The target is a DUF5067 domain-containing protein from Bacillota.

Target sequence: MKRLILAGLCCVMLAGCTNTNPDSISEGEAHLGEVLDQTGHSFSYVASCSELTAGLYTDGEGWFLTSVRTVKGQQDPVITDQPMRQAETGSDGIQLWYGVYGSPEEPWLALQLTETEPTCRSLGVSGEERSLELTNSLGEPVEWMTEPLEGLLDSENRLTVTLADVDLKQGLQPKSPYCEIPLDLTEALAGLE

Starting minibinder sequence: MRRRYYAYLEPDDGWYNIQIFDADLNLVQRQRLKESLVLRHLGVEPNRDGPGFYELPDSVYIR

Computed backbone of the complex, before any changes:
Amino acid sequence: MKRLILAGLCCVMLAGCTNTNPDSISEGEAHLGEVLDQTGHSFSYVASCSELTAGLYTDGEGWFLTSVRTVKGQQDPVITDQPMRQAETGSDGIQLWYGVYGSPEEPWLALQLTETEPTCRSLGVSGEERSLELTNSLGEPVEWMTEPLEGLLDSENRLTVTLADVDLKQGLQPKSPYCEIPLDLTEALAGLE
Amino acid sequence: MRRRYYAYLEPDDGWYNIQIFDADLNLVQRQRLKESLVLRHLGVEPNRDGPGFYELPDSVYIR
Repeated sequence: MKRLILAGLCCVMLAGCTNTNPDSISEGEAHLGEVLDQTGHSFSYVASCSELTAGLYTDGEGWFLTSVRTVKGQQDPVITDQPMRQAETGSDGIQLWYGVYGSPEEPWLALQLTETEPTCRSLGVSGEERSLELTNSLGEPVEWMTEPLEGLLDSENRLTVTLADVDLKQGLQPKSPYCEIPLDLTEALAGLE
Repeated sequence: MRRRYYAYLEPDDGWYNIQIFDADLNLVQRQRLKESLVLRHLGVEPNRDGPGFYELPDSVYIR
């Protein structure tokens, strides 16, 4: 059993989730610490929800998604580590990375956004039965998110990522998106297993 | 972490338009959901007859 705790989880954030257990969060983060000890990486972002924890890290050229899922009746968690895919954004100044994690029955999306000039203060996903836009309460750029995919995919496994600035003087109201990035998650979902 | 979030839910013909606020009432998220997904994603059962303001349960975490 690894006894090391992730050092440098200063960027840990809890993603939106309706079924989050603090004890499960502690377990997931401890398992990420085991992955860190074996790989030597530092997670830039960590999101936990119930039995599922994701960590995002970079090697300076690309982004990677580590996931830890505890399974009822199993002592050992299911741990995966995968390169994130890069979306076609239409702009050299915008890099959007994405990956899916979780289980085939309850898949999740992870996004990482890097902009030459950090501008996005409202990062959104628009889908078939759900859409959402995430802002930072301090008005800082939003560089990542995770979200369950339920309701977000059309019949062809597609959704749209939206990037927008906000009106800092009007309660952080999102403006019209300056970039809309369609994603087809068919291949990423097929790799979930 | 002790986070309190609130949601303003406005029904819209089988959907809800949703604004989520932190404890200082800063807007932190907007959502639009089919009504069948609201309980699962926000943990509340809103009034179908009009808009309402709800405290989200502690089990729901918002970024």

All structures and binding outcomes here are computed predictions, with no affinity measurements behind them.

## Step 1: R63→Y

The binder's last residue, R63, rests against the target's M13, L134 and W144 and hydrogen bonds to the W144 backbone. Imagine a version that differs only by R63→Y. How would its affinity compare?

Its predicted affinity is lower, so the starting design remains the current lead. Tyrosine keeps only the packing against W144. The ring apparently cannot make up for the lost hydrogen bond and the wider contact.

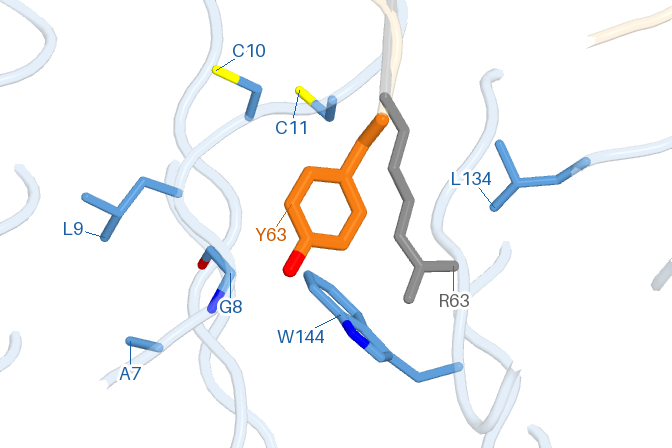
R63→Y near the target's L134 and W144, with the old side chain gray, the new one orange and target residues blue. Dashes in these pictures mark polar contacts in a single prediction; the discussion ignores those that don't recur across predictions.

## Step 2: V60→I

V60, in a binder loop, only grazes the target's C17. What happens to binding with V60→I?

Predicted binding stays put, and the swap is dropped. The binder shifts, and isoleucine finds no lasting contact, so its extra carbon probably has nothing to fill.

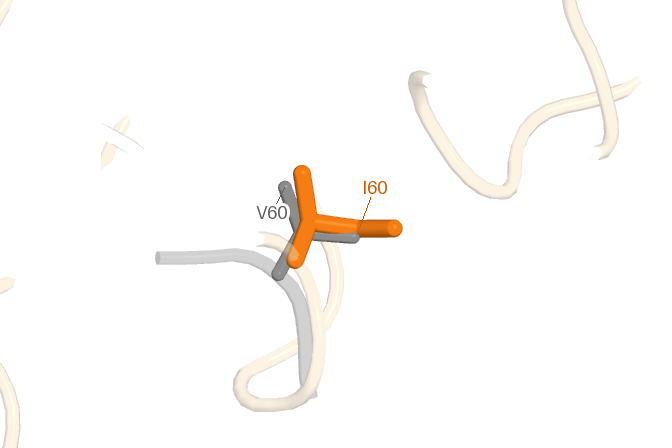
V60→I, with the old binder laid onto the new pose and no target residue close enough to draw.

## Step 3: K34→R

K34, on the binder's third strand, pairs backbone to backbone with the target's E129 and lies against it. Does K34→R help or harm?

Neither, by prediction, and lysine stays. Arginine keeps both interactions in a shifted pose. Either long, positive side chain seems to suit this acidic neighbor.

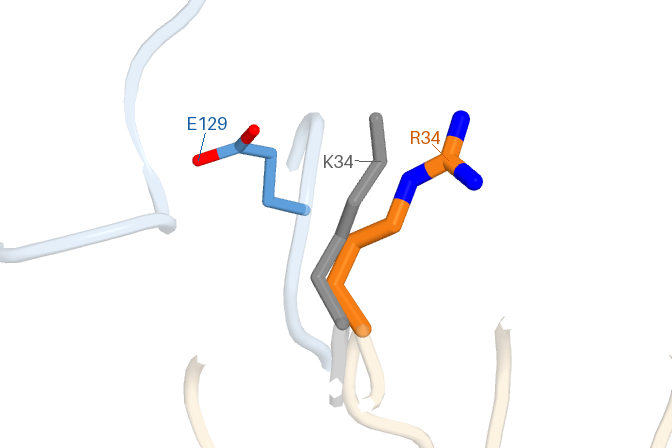
K34→R beside the target's E129.

## Step 4: R30→K

On the same binder strand, R30 makes a backbone hydrogen bond and a salt bridge with the target's E133, and touches P174. Is R30→K likely to improve, impair or maintain binding?

It is predicted to maintain binding, and the lead is unchanged. The pose moves and the salt bridge disappears, while the backbone bond and P174 contact survive. That suggests the salt bridge adds little.

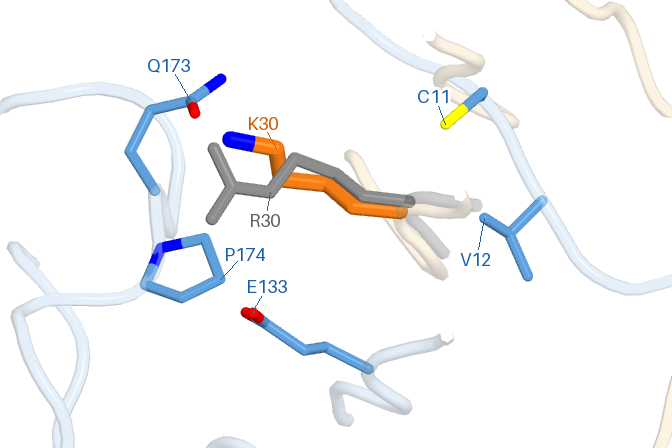
R30→K near the target's E133, Q173 and P174.

## Step 5: R32→Y

The binder's R32 meets the target through a backbone hydrogen bond with S131. What happens if we go with R32→Y?

Computed binding is roughly unchanged, so arginine stays. Tyrosine makes the same bond, although the pose shifts and the binder's R63 leaves the target's L134. A contact made by the backbone plausibly leaves the side chain free to vary.

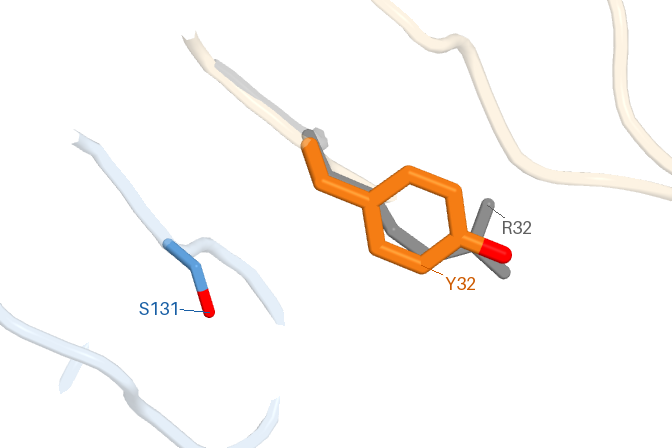
R32→Y beside the target's S131.

## Step 6: R63→I

The binder's terminal R63 still touches the target's M13, L134 and W144 and bonds to the W144 backbone. How would a version with R63→I compare in affinity?

The prediction is lower affinity, and the swap is rejected. Isoleucine merely brushes the target's L9 and L134. As the pose shifts, the binder also loses a hydrogen bond from V28 to target T135 and the packing of L37 on target R130. As with tyrosine, the missing hydrogen bond at the terminus may be part of the cost.

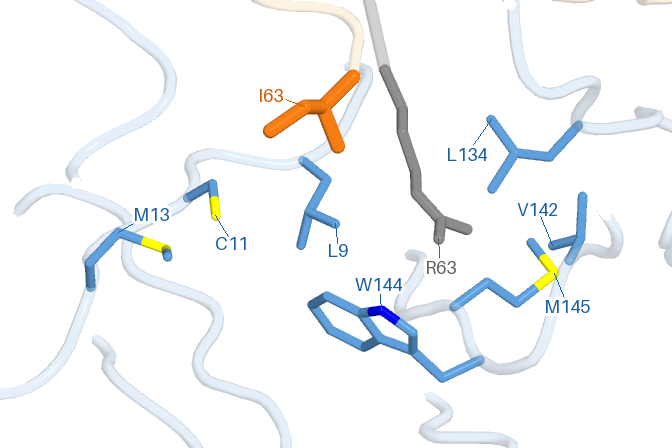
R63→I among target residues including L9, M13, L134 and W144.

## Step 7: N26→H

N26, in the loop before the binder's third strand, leans on the target's S137. What does N26→H do to binding?

Binding is expected to stay put, and asparagine is retained. Histidine leans on the same serine and adds nothing new, as might be expected at the rim of an interface.

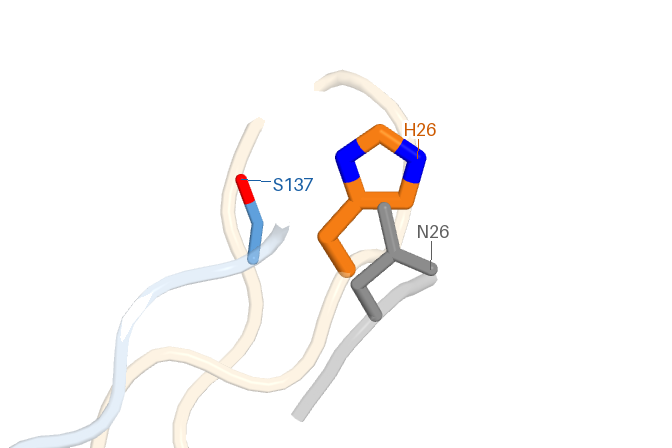
N26→H beside the target's S137.

## Step 8: Q31→L

Q31, midway along the binder's third strand, lies against the target's L132. Does Q31→L help or harm?

It harms predicted binding severely and is discarded. The model can no longer place the binder with confidence, so there are no reliable new contacts to explain the loss. Leucine against leucine looks reasonable, but glutamine's polar tip or unbranched stem may matter here.

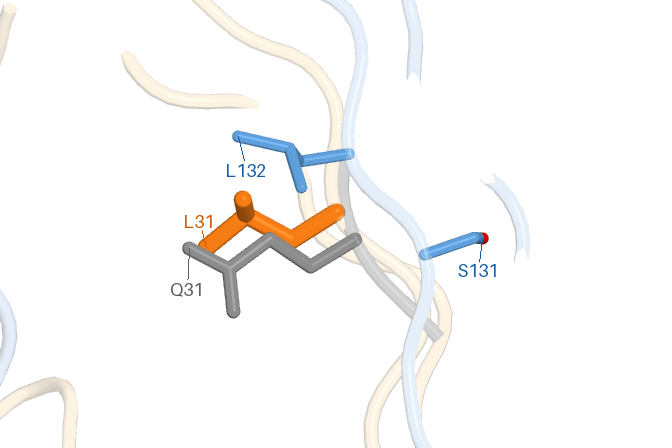
Q31→L near the target's S131 and L132.

## Step 9: L33→M

L33, also on the binder's third strand, sits against the target's R130. Would L33→M improve, impair or maintain binding?

It is predicted to improve binding, and this design becomes the current lead. Methionine sits against the same arginine in a shifted pose. The contacts do not explain the gain, though a side chain without leucine's forked end may fit along R130 more easily.

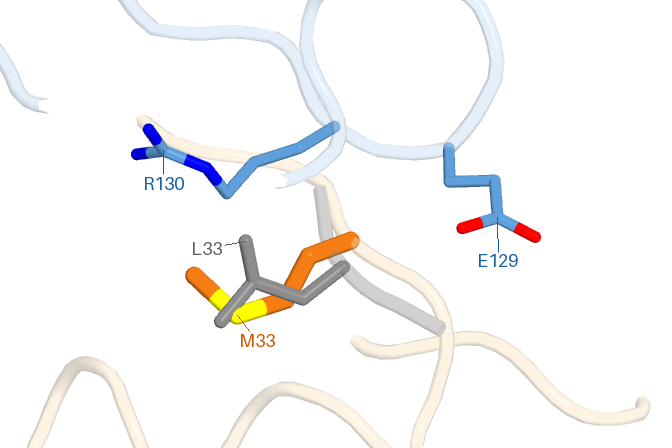
L33→M near the target's E129 and R130.

## Step 10: L37→T

L37, in the binder's helix, nestles against the target's E129 and R130. What happens if we go with L37→T?

Predicted binding gets much weaker, so leucine stays. Threonine trades the packing for a hydrogen bond to E129, and the binder moves. Its Q31 and H41 gain hydrogen bonds to target R130, and its R40 gains a salt bridge to target E129. Farther along, binder L27 and V28 lose hydrogen bonds to target T135, and binder R30 loses its salt bridge to E133.

Leucine probably covers the carbon stems of the two charged target residues and holds the binder in position, a job the new polar contacts do not replace.

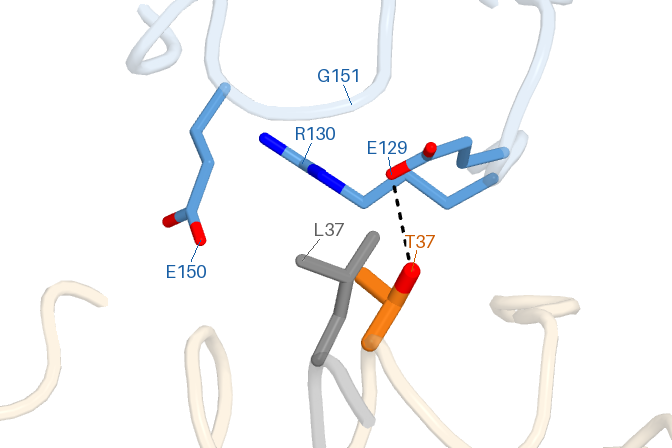
L37→T near the target's E129, R130 and E150.

## Step 11: R30→K

In the lead carrying M33, binder R30 still has its backbone bond and salt bridge to the target's E133 and its contact with P174. How would affinity compare with R30→K in this setting?

Modelled affinity is comparable, and the swap is not kept. In a shifted pose, lysine again gives up the salt bridge and keeps the rest, this time adding a hydrogen bond to target Q173. The salt bridge looks dispensable in both settings.

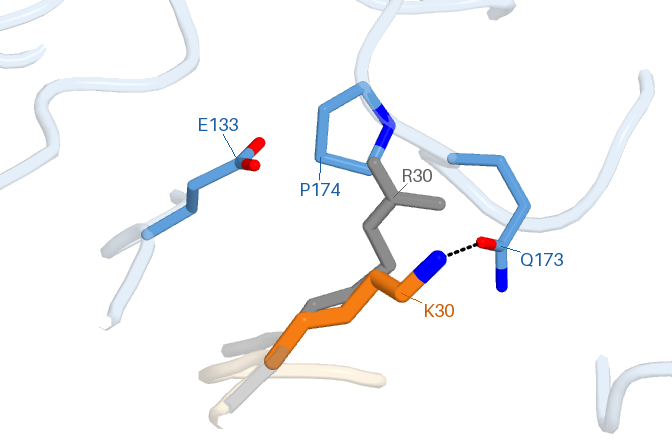
R30→K beside the target's E133, Q173 and P174.

## Step 12: L27→M

The backbone of L27, in a binder loop, hydrogen bonds to the target's T135. What happens to binding with L27→M?

Predicted binding holds steady, and the lead stands. The pose shifts but the bond persists, presumably because methionine offers the same backbone.

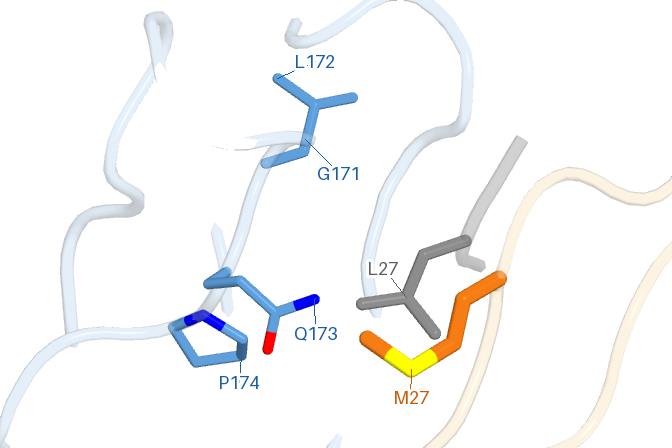
L27→M near the target's G171, L172, Q173 and P174.

## Step 13: L39→P

L39 lies in the binder's helix and has no lasting contact with the target. Does L39→P help or harm?

Neither, according to the prediction, and it is left out. Proline makes no steady contact either. With the shift in pose, binder H41 gains a hydrogen bond to target E150, while binder K34 loses a salt bridge to target E129. Proline often disrupts helices, so this result is weak evidence that the fold would tolerate it.

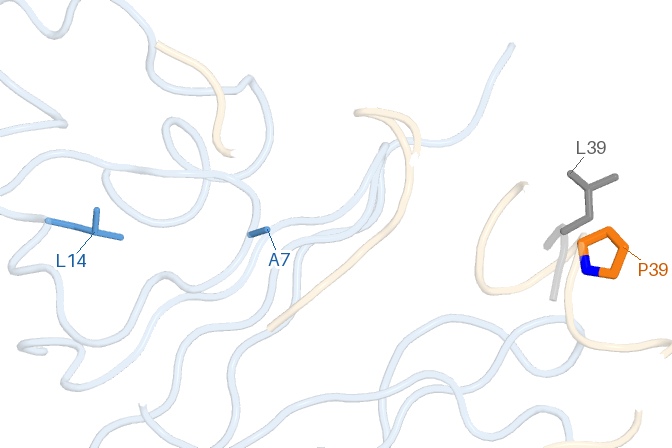
L39→P with the target's A7 and L14.

## Step 14: N26→E

The binder's loop residue N26 still rests on the target's S137. Is N26→E likely to improve, impair or maintain binding?

It is expected to maintain binding, and asparagine stays. Glutamate keeps the S137 contact as the pose moves. With histidine also tolerated, this site seems fairly indifferent to shape and charge.

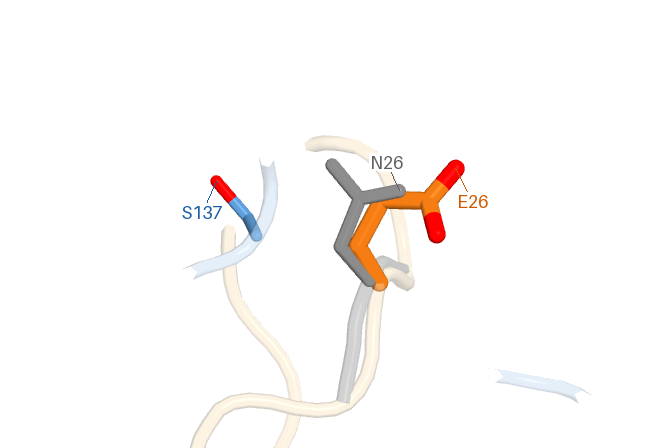
N26→E beside the target's S137, with the old binder laid onto the new pose.

## Step 15: R63→N

In the current lead, binder R63 touches the target's L134 and W144 and hydrogen bonds to the W144 backbone. What happens if we go with R63→N?

Predicted binding improves, and this becomes the current lead, carrying both M33 and N63. The pose shifts, and asparagine leaves W144, keeps L134, and hydrogen bonds to the target's T146 backbone and to E147.

Arginine and asparagine both bond to this stretch of the target, whereas tyrosine and isoleucine, tried on the starting design, do not. Hydrogen bonding therefore seems to count for more than bulk, and the short amide may be better placed for it.

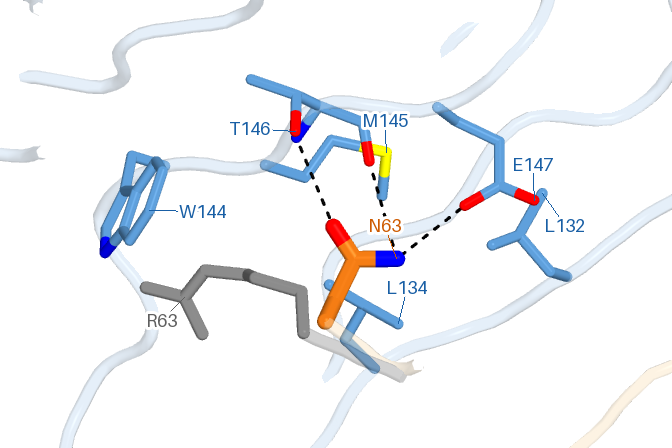
R63→N near the target's L134, W144, T146 and E147.

## Step 16: Y61→H

Y61, in the binder's tail, now lies against the target's C49 and W108 and hydrogen bonds to both the backbone and side chain of T146. How would affinity compare with Y61→H?

Computed affinity is roughly the same, so tyrosine remains. Histidine keeps the W108 packing and the bond to the T146 backbone but loses the others. The smaller ring may preserve the contacts that matter most.

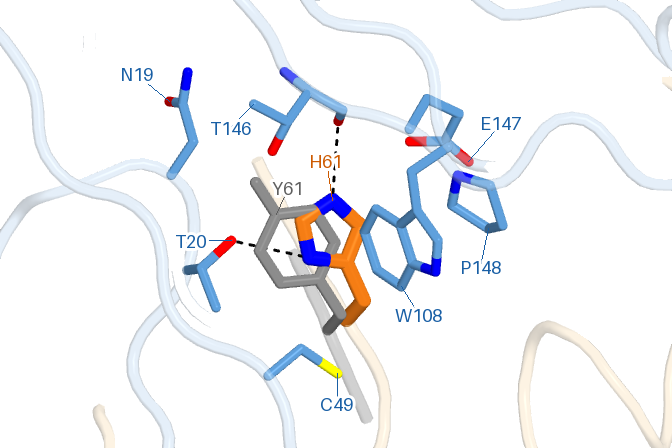
Y61→H near the target's C49, W108 and T146.

## Step 17: M33→H

M33, on the binder's third strand, lies along the target's R130. What does M33→H do to binding?

Binding is predicted to stay put, and methionine is kept. Histidine also lies on R130, and in the shifted pose binder H41 gains a hydrogen bond to the target's E150 backbone. Since a polar ring does about as well, methionine's edge over leucine is more plausibly a matter of shape than of hydrophobicity.

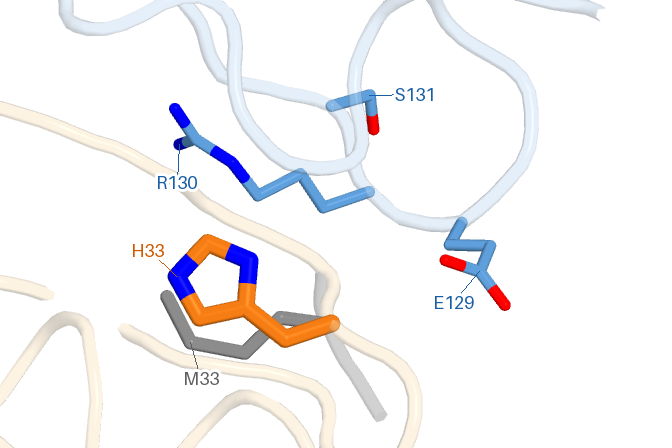
M33→H near the target's E129, R130 and S131.

## Step 18: H41→Q

H41, in the binder's helix, hydrogen bonds to the target's R130 and presses against R130 and P148. Does H41→Q help or harm?

Neither, in the model, and histidine stays. The pose shifts, and glutamine keeps the R130 packing, loses P148 and hydrogen bonds to target E150 instead. One polar partner seems to substitute for another.

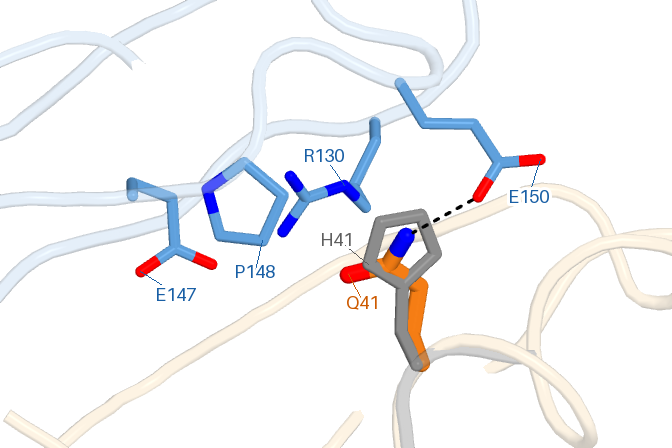
H41→Q near the target's R130, P148 and E150, with the old binder laid onto the new pose.

## What the target wants

The best design carries L33→M + R63→N. It is predicted to bind far better than the starting design, with a confidently modelled interface.

Final sequence: MRRRYYAYLEPDDGWYNIQIFDADLNLVQRQRMKESLVLRHLGVEPNRDGPGFYELPDSVYIN

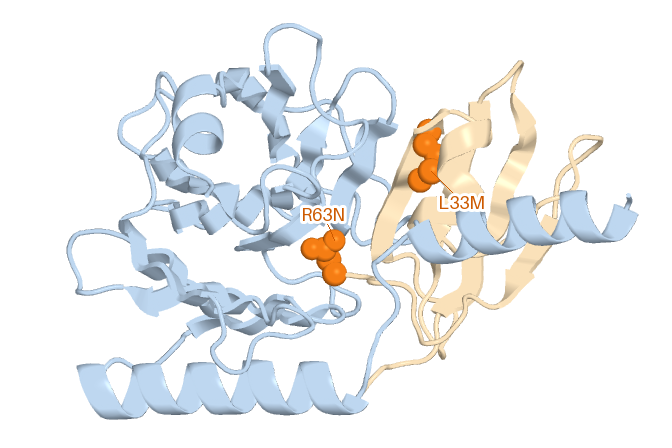
The final complex, with the target pale blue, the binder pale orange and the side chains that differ from the start as orange spheres.

The predictions favor a binder strand paired along the target's E129 to T135, held by the backbones of binder V28, R30, R32 and K34. Side chains at 30, 32 and 34 tolerate the swaps tried, as do those at 26 and 27. Between them, the models favor keeping glutamine at 31 against target L132, and methionine or histidine at 33 against target R130.

In the binder's helix, they favor leucine at 37 to cover target E129 and R130, with a polar histidine or glutamine at 41. Binder R40 forms a salt bridge with target E150, though no swap tests its value. In the tail, they favor a ring at 61 against target W108 and a small hydrogen-bonding asparagine at 63 that reaches target T146 and E147.

The predictions argue most strongly against leucine at binder position 31 and threonine at 37, and also against tyrosine or isoleucine at 63.